Scientist: The target is a peptidoglycan-binding domain-containing protein from Streptomyces, possibly just one domain of it. Its site spans helices, strands and loops, mixing aromatic and acidic side chains.

The target sequence is MLDSNDHRYSRATALWQLFLQAQGYYDGSIDCDFGPQTTAATAAFQRDFHLEDDGSAGPATLSVADDFLGDEGNNRDIGVYGQVAWIEIFRRVNGVYYGWINGAWRSASYTSSAGCA

The starting 93-residue minibinder is QRAEELERRFRRLRRYAERARAIGERIAEAELSREELEELLREIQVIMRDFMMQYYASLAKGELGEGYKRELKGYKREIMRIHRDVHERIRAQ

The predicted pose of the binder on its target:
């Protein structure tokens, strides 16, 4: 669960922002802050994919997003199949997701925002 | 009516997979420039997005039987595989 109340300031939020940007819903900075712009972009994504548009990236929302991740094999960059472009911005290593956040590969974290803008 | 609507939706979704498959055949059998491959990549990206939107719209209506759901998941995997193949072709140049 990611939203303005749950893990608001986190690298997990950054990975979500990267995904929304790849899909054309988010044009803000990757600041790891699930603020109003990220909330609005989340709701817009949800509406287009027939989810409850509550602006909260819960399990159902994340499951739909997961269908847009390419299968590059283990320990490789993962492409995001986007409305705007295919982008190699995620990586999965032994089940841990990494995002290309502000010039470096950084692991998903629900509690740390280290590396954010 | 409902049966005809469900069949029409299924055929529309299948058509996306058929278009993707044509792209896969094109890149397997032809020598293509980087520019041609990039155009095919853009095309397959549009196919994937449109398929996904309609796939989830169909699931939300809650009227698909398990057989149809299974076939649609197969189409999804096929489209994703073809997208990867185009990208790998570009990467190989």

How do they fit together?

Colleague: The structures are computed, and every binding verdict comes from calculation rather than experiment. On binder helix 2, M48 meets target Y81, R49 hydrogen-bonds to target Q83, and M52, M53, Y56 and A57 cover the target's D48, F49, H50, V64, D67 and F68. Helix 3 reaches target D67, Y81, W86 and E88. Each mutant alters the parent, the best binder so far.

Scientist: What does L6→A + Q45→R do?

Colleague: Predicted binding stays about the same. Position 6, in helix 1, has no steady target contact either way. On helix 2, Q45 only grazes target G82, A85 and W86, while arginine lies against Y81 and W86 without evident benefit.

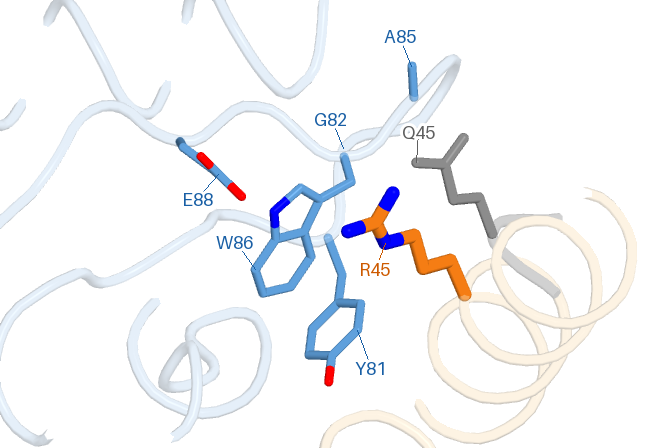
Q45→R near target Y81, G82, A85 and W86, with the old side chain gray, the new one orange and target residues blue. Only one of the repeated predictions is pictured each time, with dashes for its possible hydrogen bonds; only those that persist from model to model count as bonds in the text.

Scientist: And R49→L + Y56→K, both on helix 2?

Colleague: That is predicted to impair binding, and no reliable complex emerges. Leucine cannot make R49's hydrogen bond to target Q83. Lysine lacks the ring that Y56 sets against target F49 and V64 while hydrogen-bonding to D67. Either loss could be responsible.

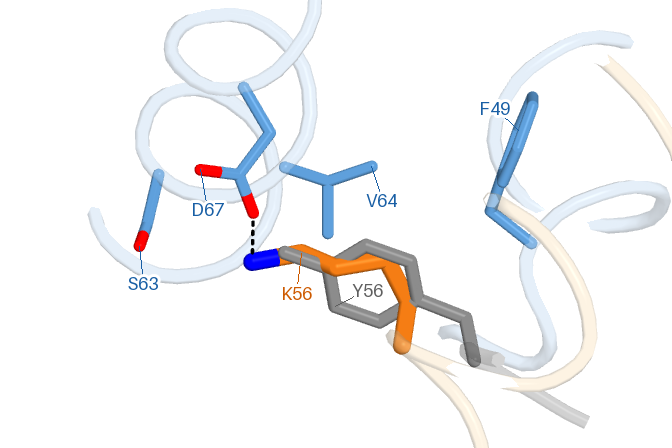
Y56→K near target F49, V64 and D67.

Scientist: What about Y56→W + K76→L?

Colleague: This pair is also predicted to impair binding, leaving the binder's placement uncertain. Tryptophan is bulkier and lacks tyrosine's hydroxyl, while leucine cannot form K76's salt bridge from helix 3. Both original residues engage target D67, so its carboxylate may be left without partners.

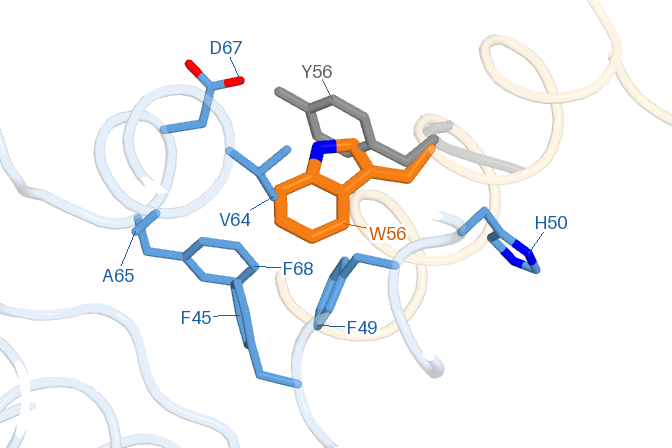
Y56→W laid onto the parent's pose, near target F49, V64, D67 and F68.

Scientist: How does R49→H + M52→R fare?

Colleague: It is predicted to impair binding, with no dependable pose. Histidine is shorter than arginine and may miss target Q83. M52 rests against target D67 and F68, where a charged side chain might be awkward to bury despite the nearby acid.

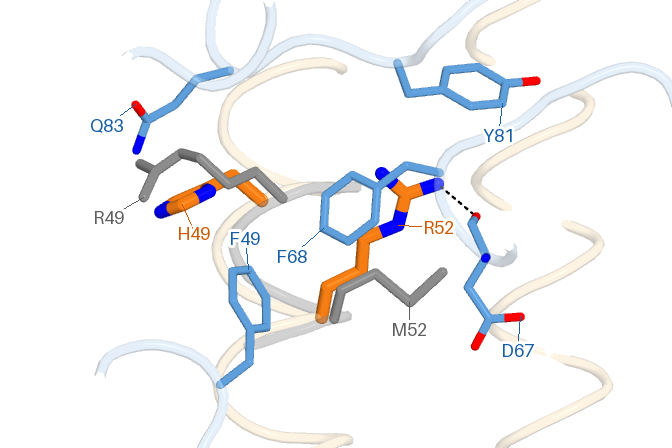
R49→H + M52→R near target F49, D67, F68 and Q83.

Scientist: Suppose we take R49→K + R91→S.

Colleague: Little changes in predicted binding. K49 only brushes target Y25, D48 and Q83, and S91 gives up helix 3's salt bridge to target E88. Binder R84 gains one with target E72, which may compensate. Neither original polar contact looks indispensable.

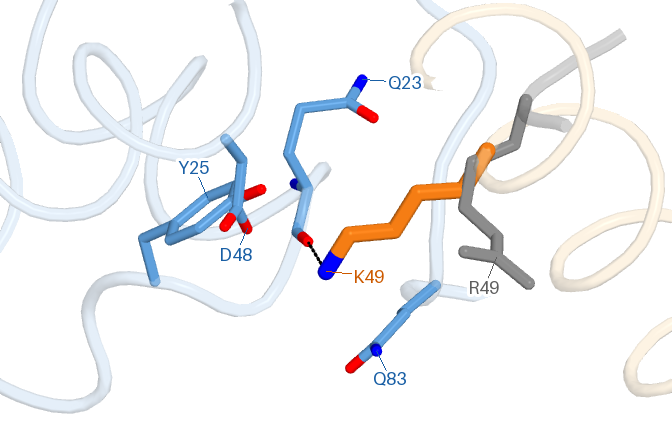
R49→K near target Y25, D48 and Q83.

Scientist: And R49→L + R91→H?

Colleague: The mutations are predicted to impair binding, and the complex is too uncertain to read. They remove the arginines engaging target Q83 and E88. Since lysine at 49 with serine at 91 is tolerated, I suspect 49 prefers a long, positive side chain, though no mutant isolates it.

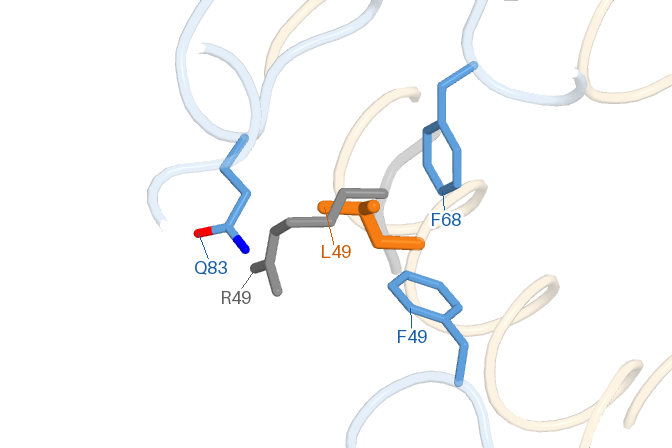
R49→L near target F49, F68 and Q83.

Scientist: What does Y75→F do alone?

Colleague: It leaves predicted binding essentially level. Neither ring at this helix 3 position steadily contacts the target, so the hydroxyl seems dispensable. Elsewhere, binder R84 pairs with target E72 and R49 loosens against target Q83.

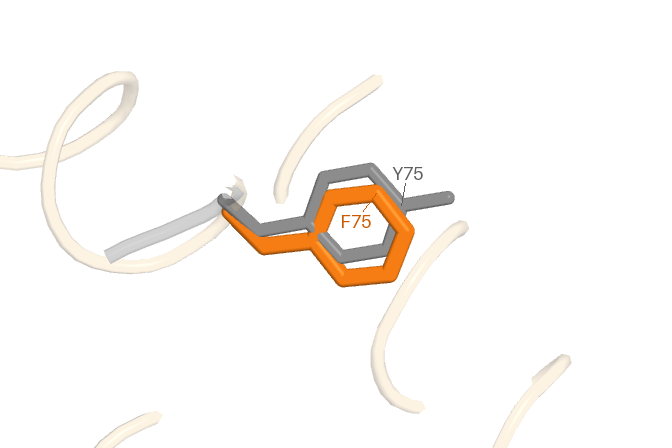
Y75→F, with no target residue close enough to draw.

Scientist: How about M52→Y + H87→F?

Colleague: Together they are predicted to impair binding, and no convincing arrangement is found. A rigid tyrosine may not fit where flexible M52 meets target D67 and F68. On helix 3, phenylalanine removes the polar nitrogens H87 holds beside target W86. Their effects cannot be separated.

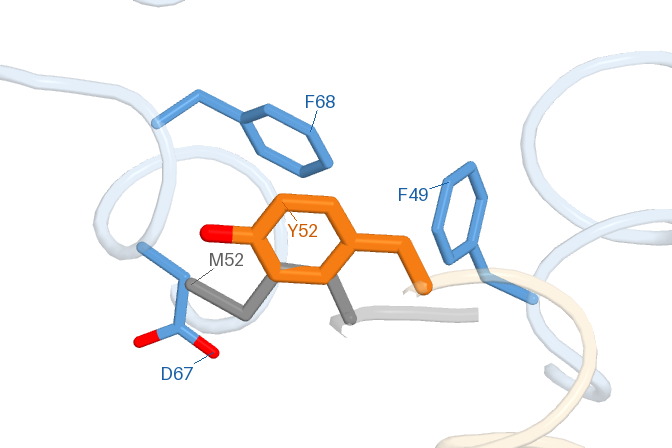
M52→Y near target F49, D67 and F68.

Scientist: What happens with H83→N + R84→Q, on helix 3?

Colleague: The binding prediction hardly moves. N83 keeps histidine's contact with target Y81 but loses W86. Q84 picks up W86, whereas arginine only skims target D71 and Y81, so the changes may offset each other. The parent is still the starting design.

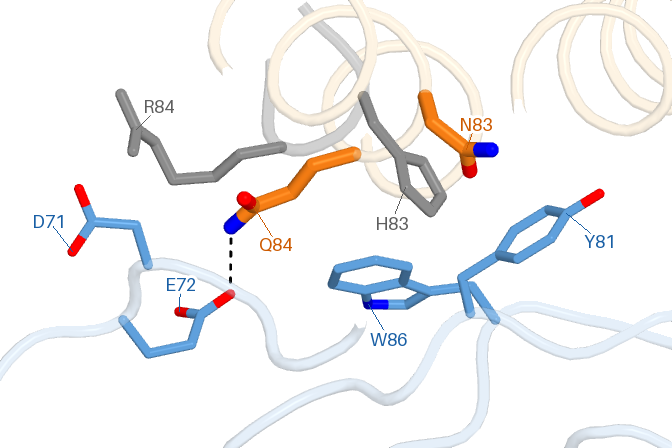
H83→N + R84→Q near target D71, E72, Y81 and W86.

Scientist: And Y56→N + R84→V + H87→K?

Colleague: This combination is predicted to impair binding and yields no trustworthy pose. Asparagine is probably too small to cover target F49 and V64 as Y56 does. Valine shortens position 84, and lysine removes the ring beside target W86. Every Y56 replacement so far fares poorly, but always alongside other mutations.

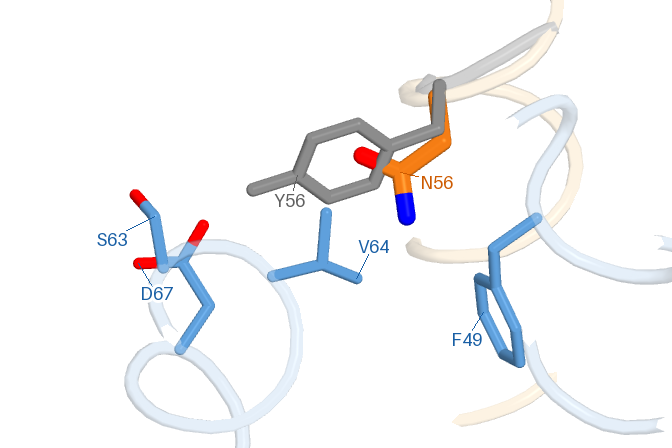
Y56→N laid onto the parent's pose, near target F49, V64 and D67.

Scientist: What about M53→L + H83→F + R84→K?

Colleague: That is predicted to improve binding, so it becomes the parent. L53 keeps methionine's contacts with target D48 and F49. F83 adds target A85 to histidine's Y81 and W86, and K84 settles against W86. A more hydrophobic ring plausibly suits this aromatic patch, though the three mutations share the credit.

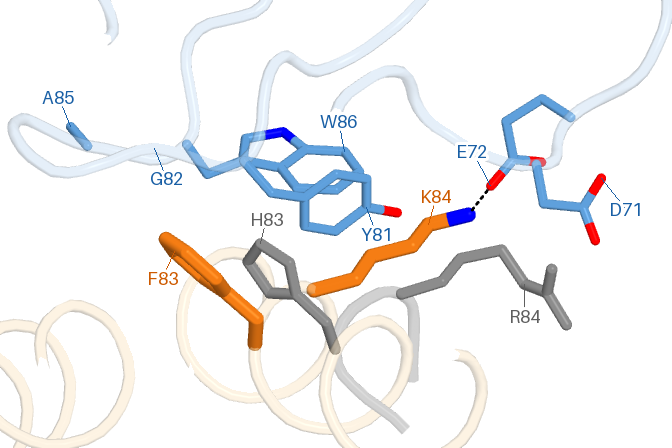
H83→F + R84→K near target D71, Y81, A85 and W86.

Scientist: And M48→H by itself?

Colleague: It is predicted to improve binding and is carried forward. From helix 2, methionine contacts target Y81, while histidine reaches both F68 and Y81. The gain belongs to this mutation, perhaps because a compact, flat ring fits well beside those aromatics.

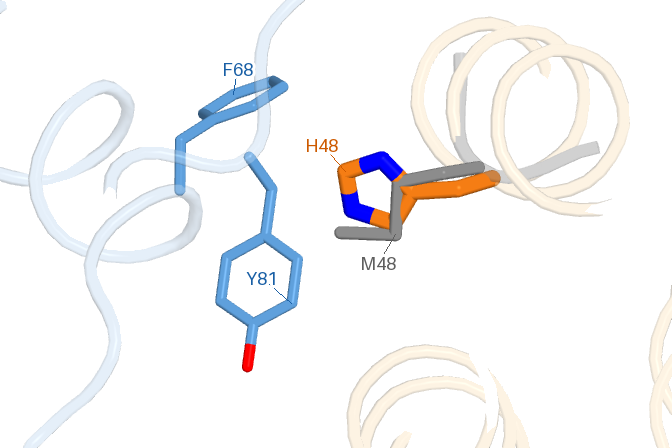
M48→H near target F68 and Y81.

Scientist: What does L53→A + M80→F do?

Colleague: It is predicted to impair binding severely. A53 keeps target F49 but loses D48. On helix 3, F80 extends methionine's Y81 contact to target F68, L69 and G70. Binder R49 gains bonds to target Y25 and D48, yet binder A60 leaves target H50 and F83 leaves target W86. Shrinking one side chain while enlarging another may shift the binder unfavorably.

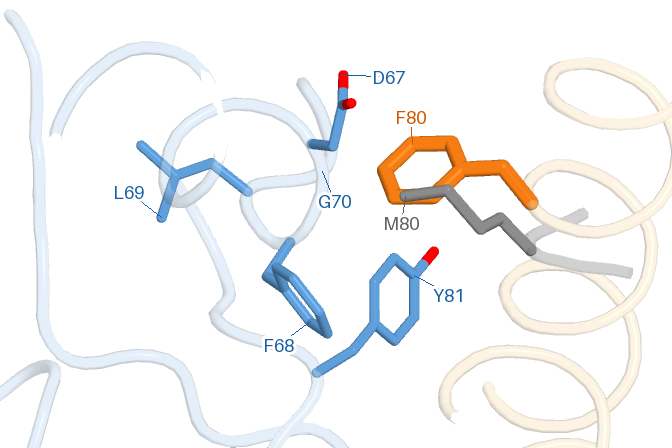
M80→F near target F68, L69, G70 and Y81.

Scientist: How does L41→H compare?

Colleague: Predicted binding is roughly unchanged, so the parent stays. On helix 2, histidine sits closer to target A85 than leucine does, but binder Q45 loses a hydrogen bond to the backbone of target V84. These may cancel out.

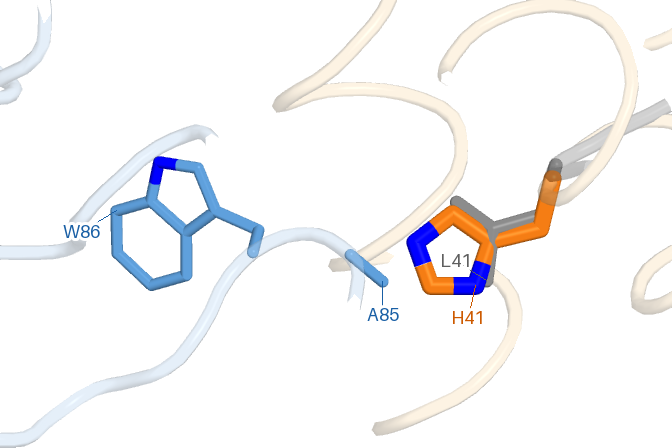
L41→H near target A85 and W86.

Scientist: And Q45→N + R91→I?

Colleague: These are predicted to impair binding. In this parent, Q45 hydrogen-bonds to the backbone of the target loop at G82, Q83 and V84. The shorter asparagine misses G82, and isoleucine forfeits the salt bridge to target E88. Serine's earlier tolerance at 91 points tentatively toward position 45.

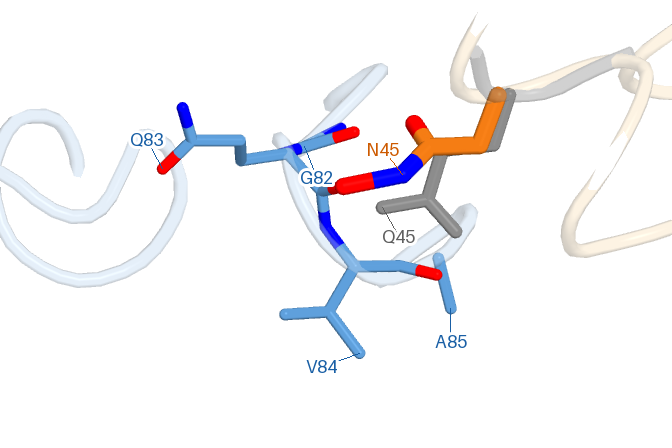
Q45→N near target G82, Q83 and V84.

Scientist: What about Q45→K + K84→R?

Colleague: The pair is predicted to impair binding. K45 retains only V84 among glutamine's partners in the target loop, perhaps because an amine cannot both donate and accept hydrogen bonds as an amide can. Binder R84 still touches target W86 but lacks the salt bridge K84 now makes with target E72.

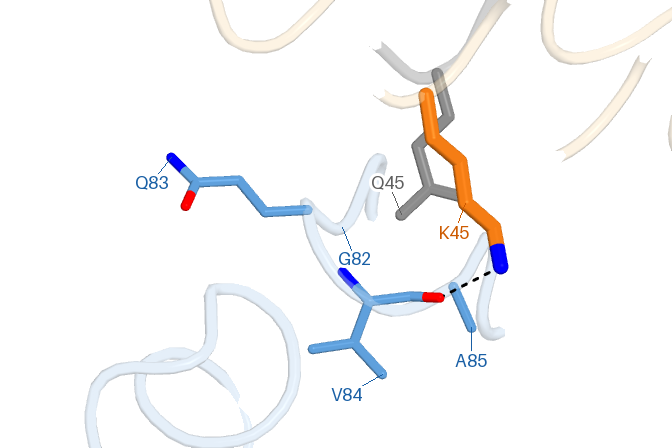
Q45→K near target G82, Q83 and V84.

Scientist: And Q45→R + A57→L?

Colleague: This too is predicted to impair binding. R45 bonds to the backbone of target Q83 and V84 but misses G82. On helix 2, L57 meets target H50 as alanine does, adding bulk without new partners. Arginine at 45 is tolerated in the starting design, so any cost there may depend on glutamine already gripping the loop.

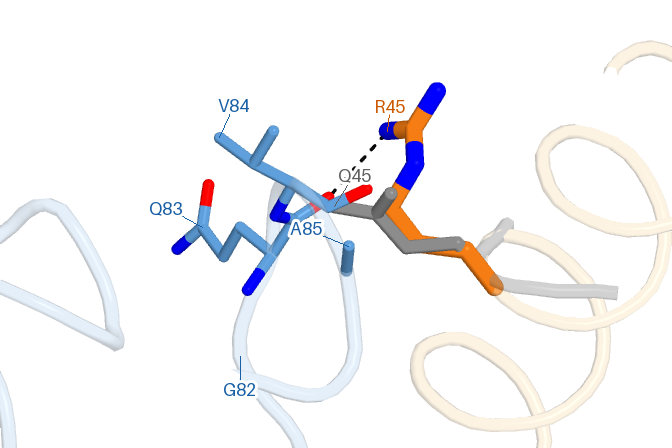
Q45→R near target G82, Q83 and V84.

Scientist: What comes of M80→Q + E88→Y, on helix 3?

Colleague: They are predicted to improve binding, giving a new parent. Q80 keeps target Y81 and adds a hydrogen bond to the backbone of target D67. Binder E88 has no steady contact, whereas tyrosine hydrogen-bonds to target E72, W86 and E88. Binder K84 also gains the backbone of target D71. Removing a negative charge near these acids may help, though neither mutation is isolated.

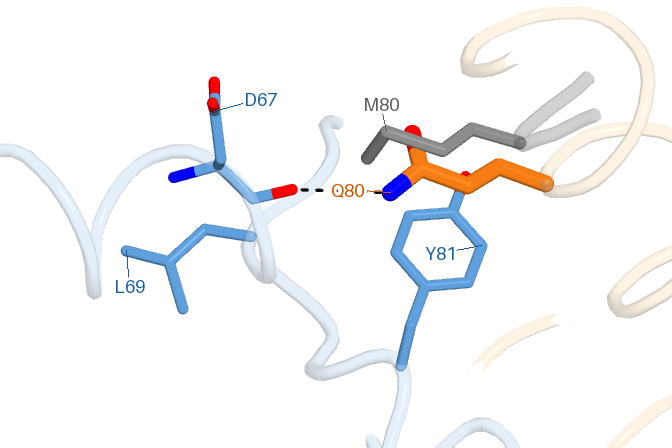
M80→Q near target D67, L69 and Y81.

Scientist: And Q1→S + Q80→L?

Colleague: This mutant is predicted to improve binding and replaces the parent. Position 1, at the binder's tip, has no steady target contact either way, making 80 the likelier cause. Leucine drops the hydrogen bond to target D67 but stays against Y81, which may prefer a nonpolar neighbor. Binder H87 gains target Y81 and Q45 trades target V84's backbone for G82's, while F83 loses target A85 and K84 loses target W86.

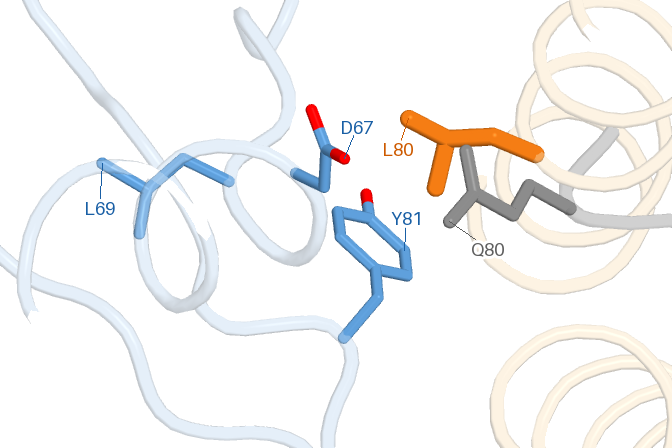
Q80→L near target D67, L69 and Y81.

Scientist: Which design is best overall?

Colleague: That last one, carrying Q1→S + M48→H + M53→L + M80→L + H83→F + R84→K + E88→Y. It is predicted to improve binding greatly over the start, with a confidently modelled interface.

Its sequence is SRAEELERRFRRLRRYAERARAIGERIAEAELSREELEELLREIQVIHRDFMLQYYASLAKGELGEGYKRELKGYKREILRIFKDVHYRIRAQ

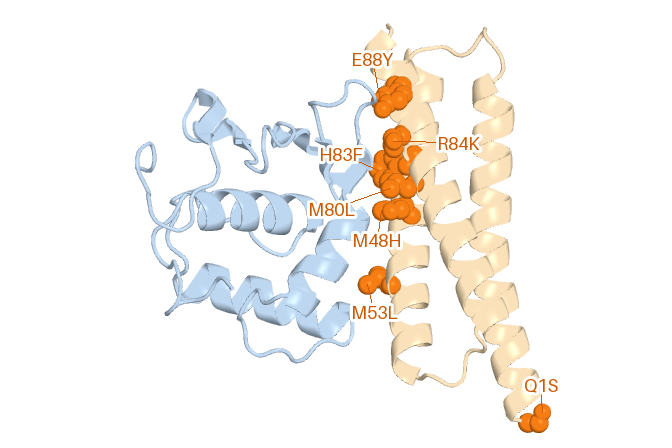
The final complex, with the target pale blue, the binder pale orange and side chains that differ from the start as orange spheres.

Scientist: So what does this target want from a binder?

Colleague: The predictions favor close-fitting coverage of its aromatics, bordered by polar partners. On binder helix 2, that means a compact ring at 48 and flexible methionine at 52 against target F68, leucine at 53 against target F49, and tyrosine at 56 spanning target F49, V64 and D67. Glutamine at 45 and a long, positive side chain at 49 suit the loop around target Q83, while alanines at 57 and 60 meet target H50.

On helix 3, they favor nonpolar L80 and F83 against target Y81, with H87 beside target W86. Binder K76 pairs with target D67, and K84, Y88 and R91 offer hydrogen bonds or positive charge around target D71 and E72.

They disfavor replacing binder Y56 or M52, putting leucine or histidine at 49, swapping Q45 once it grips the loop, and especially shrinking 53 while enlarging 80. Those warnings come from combined mutations, so each position's share remains uncertain.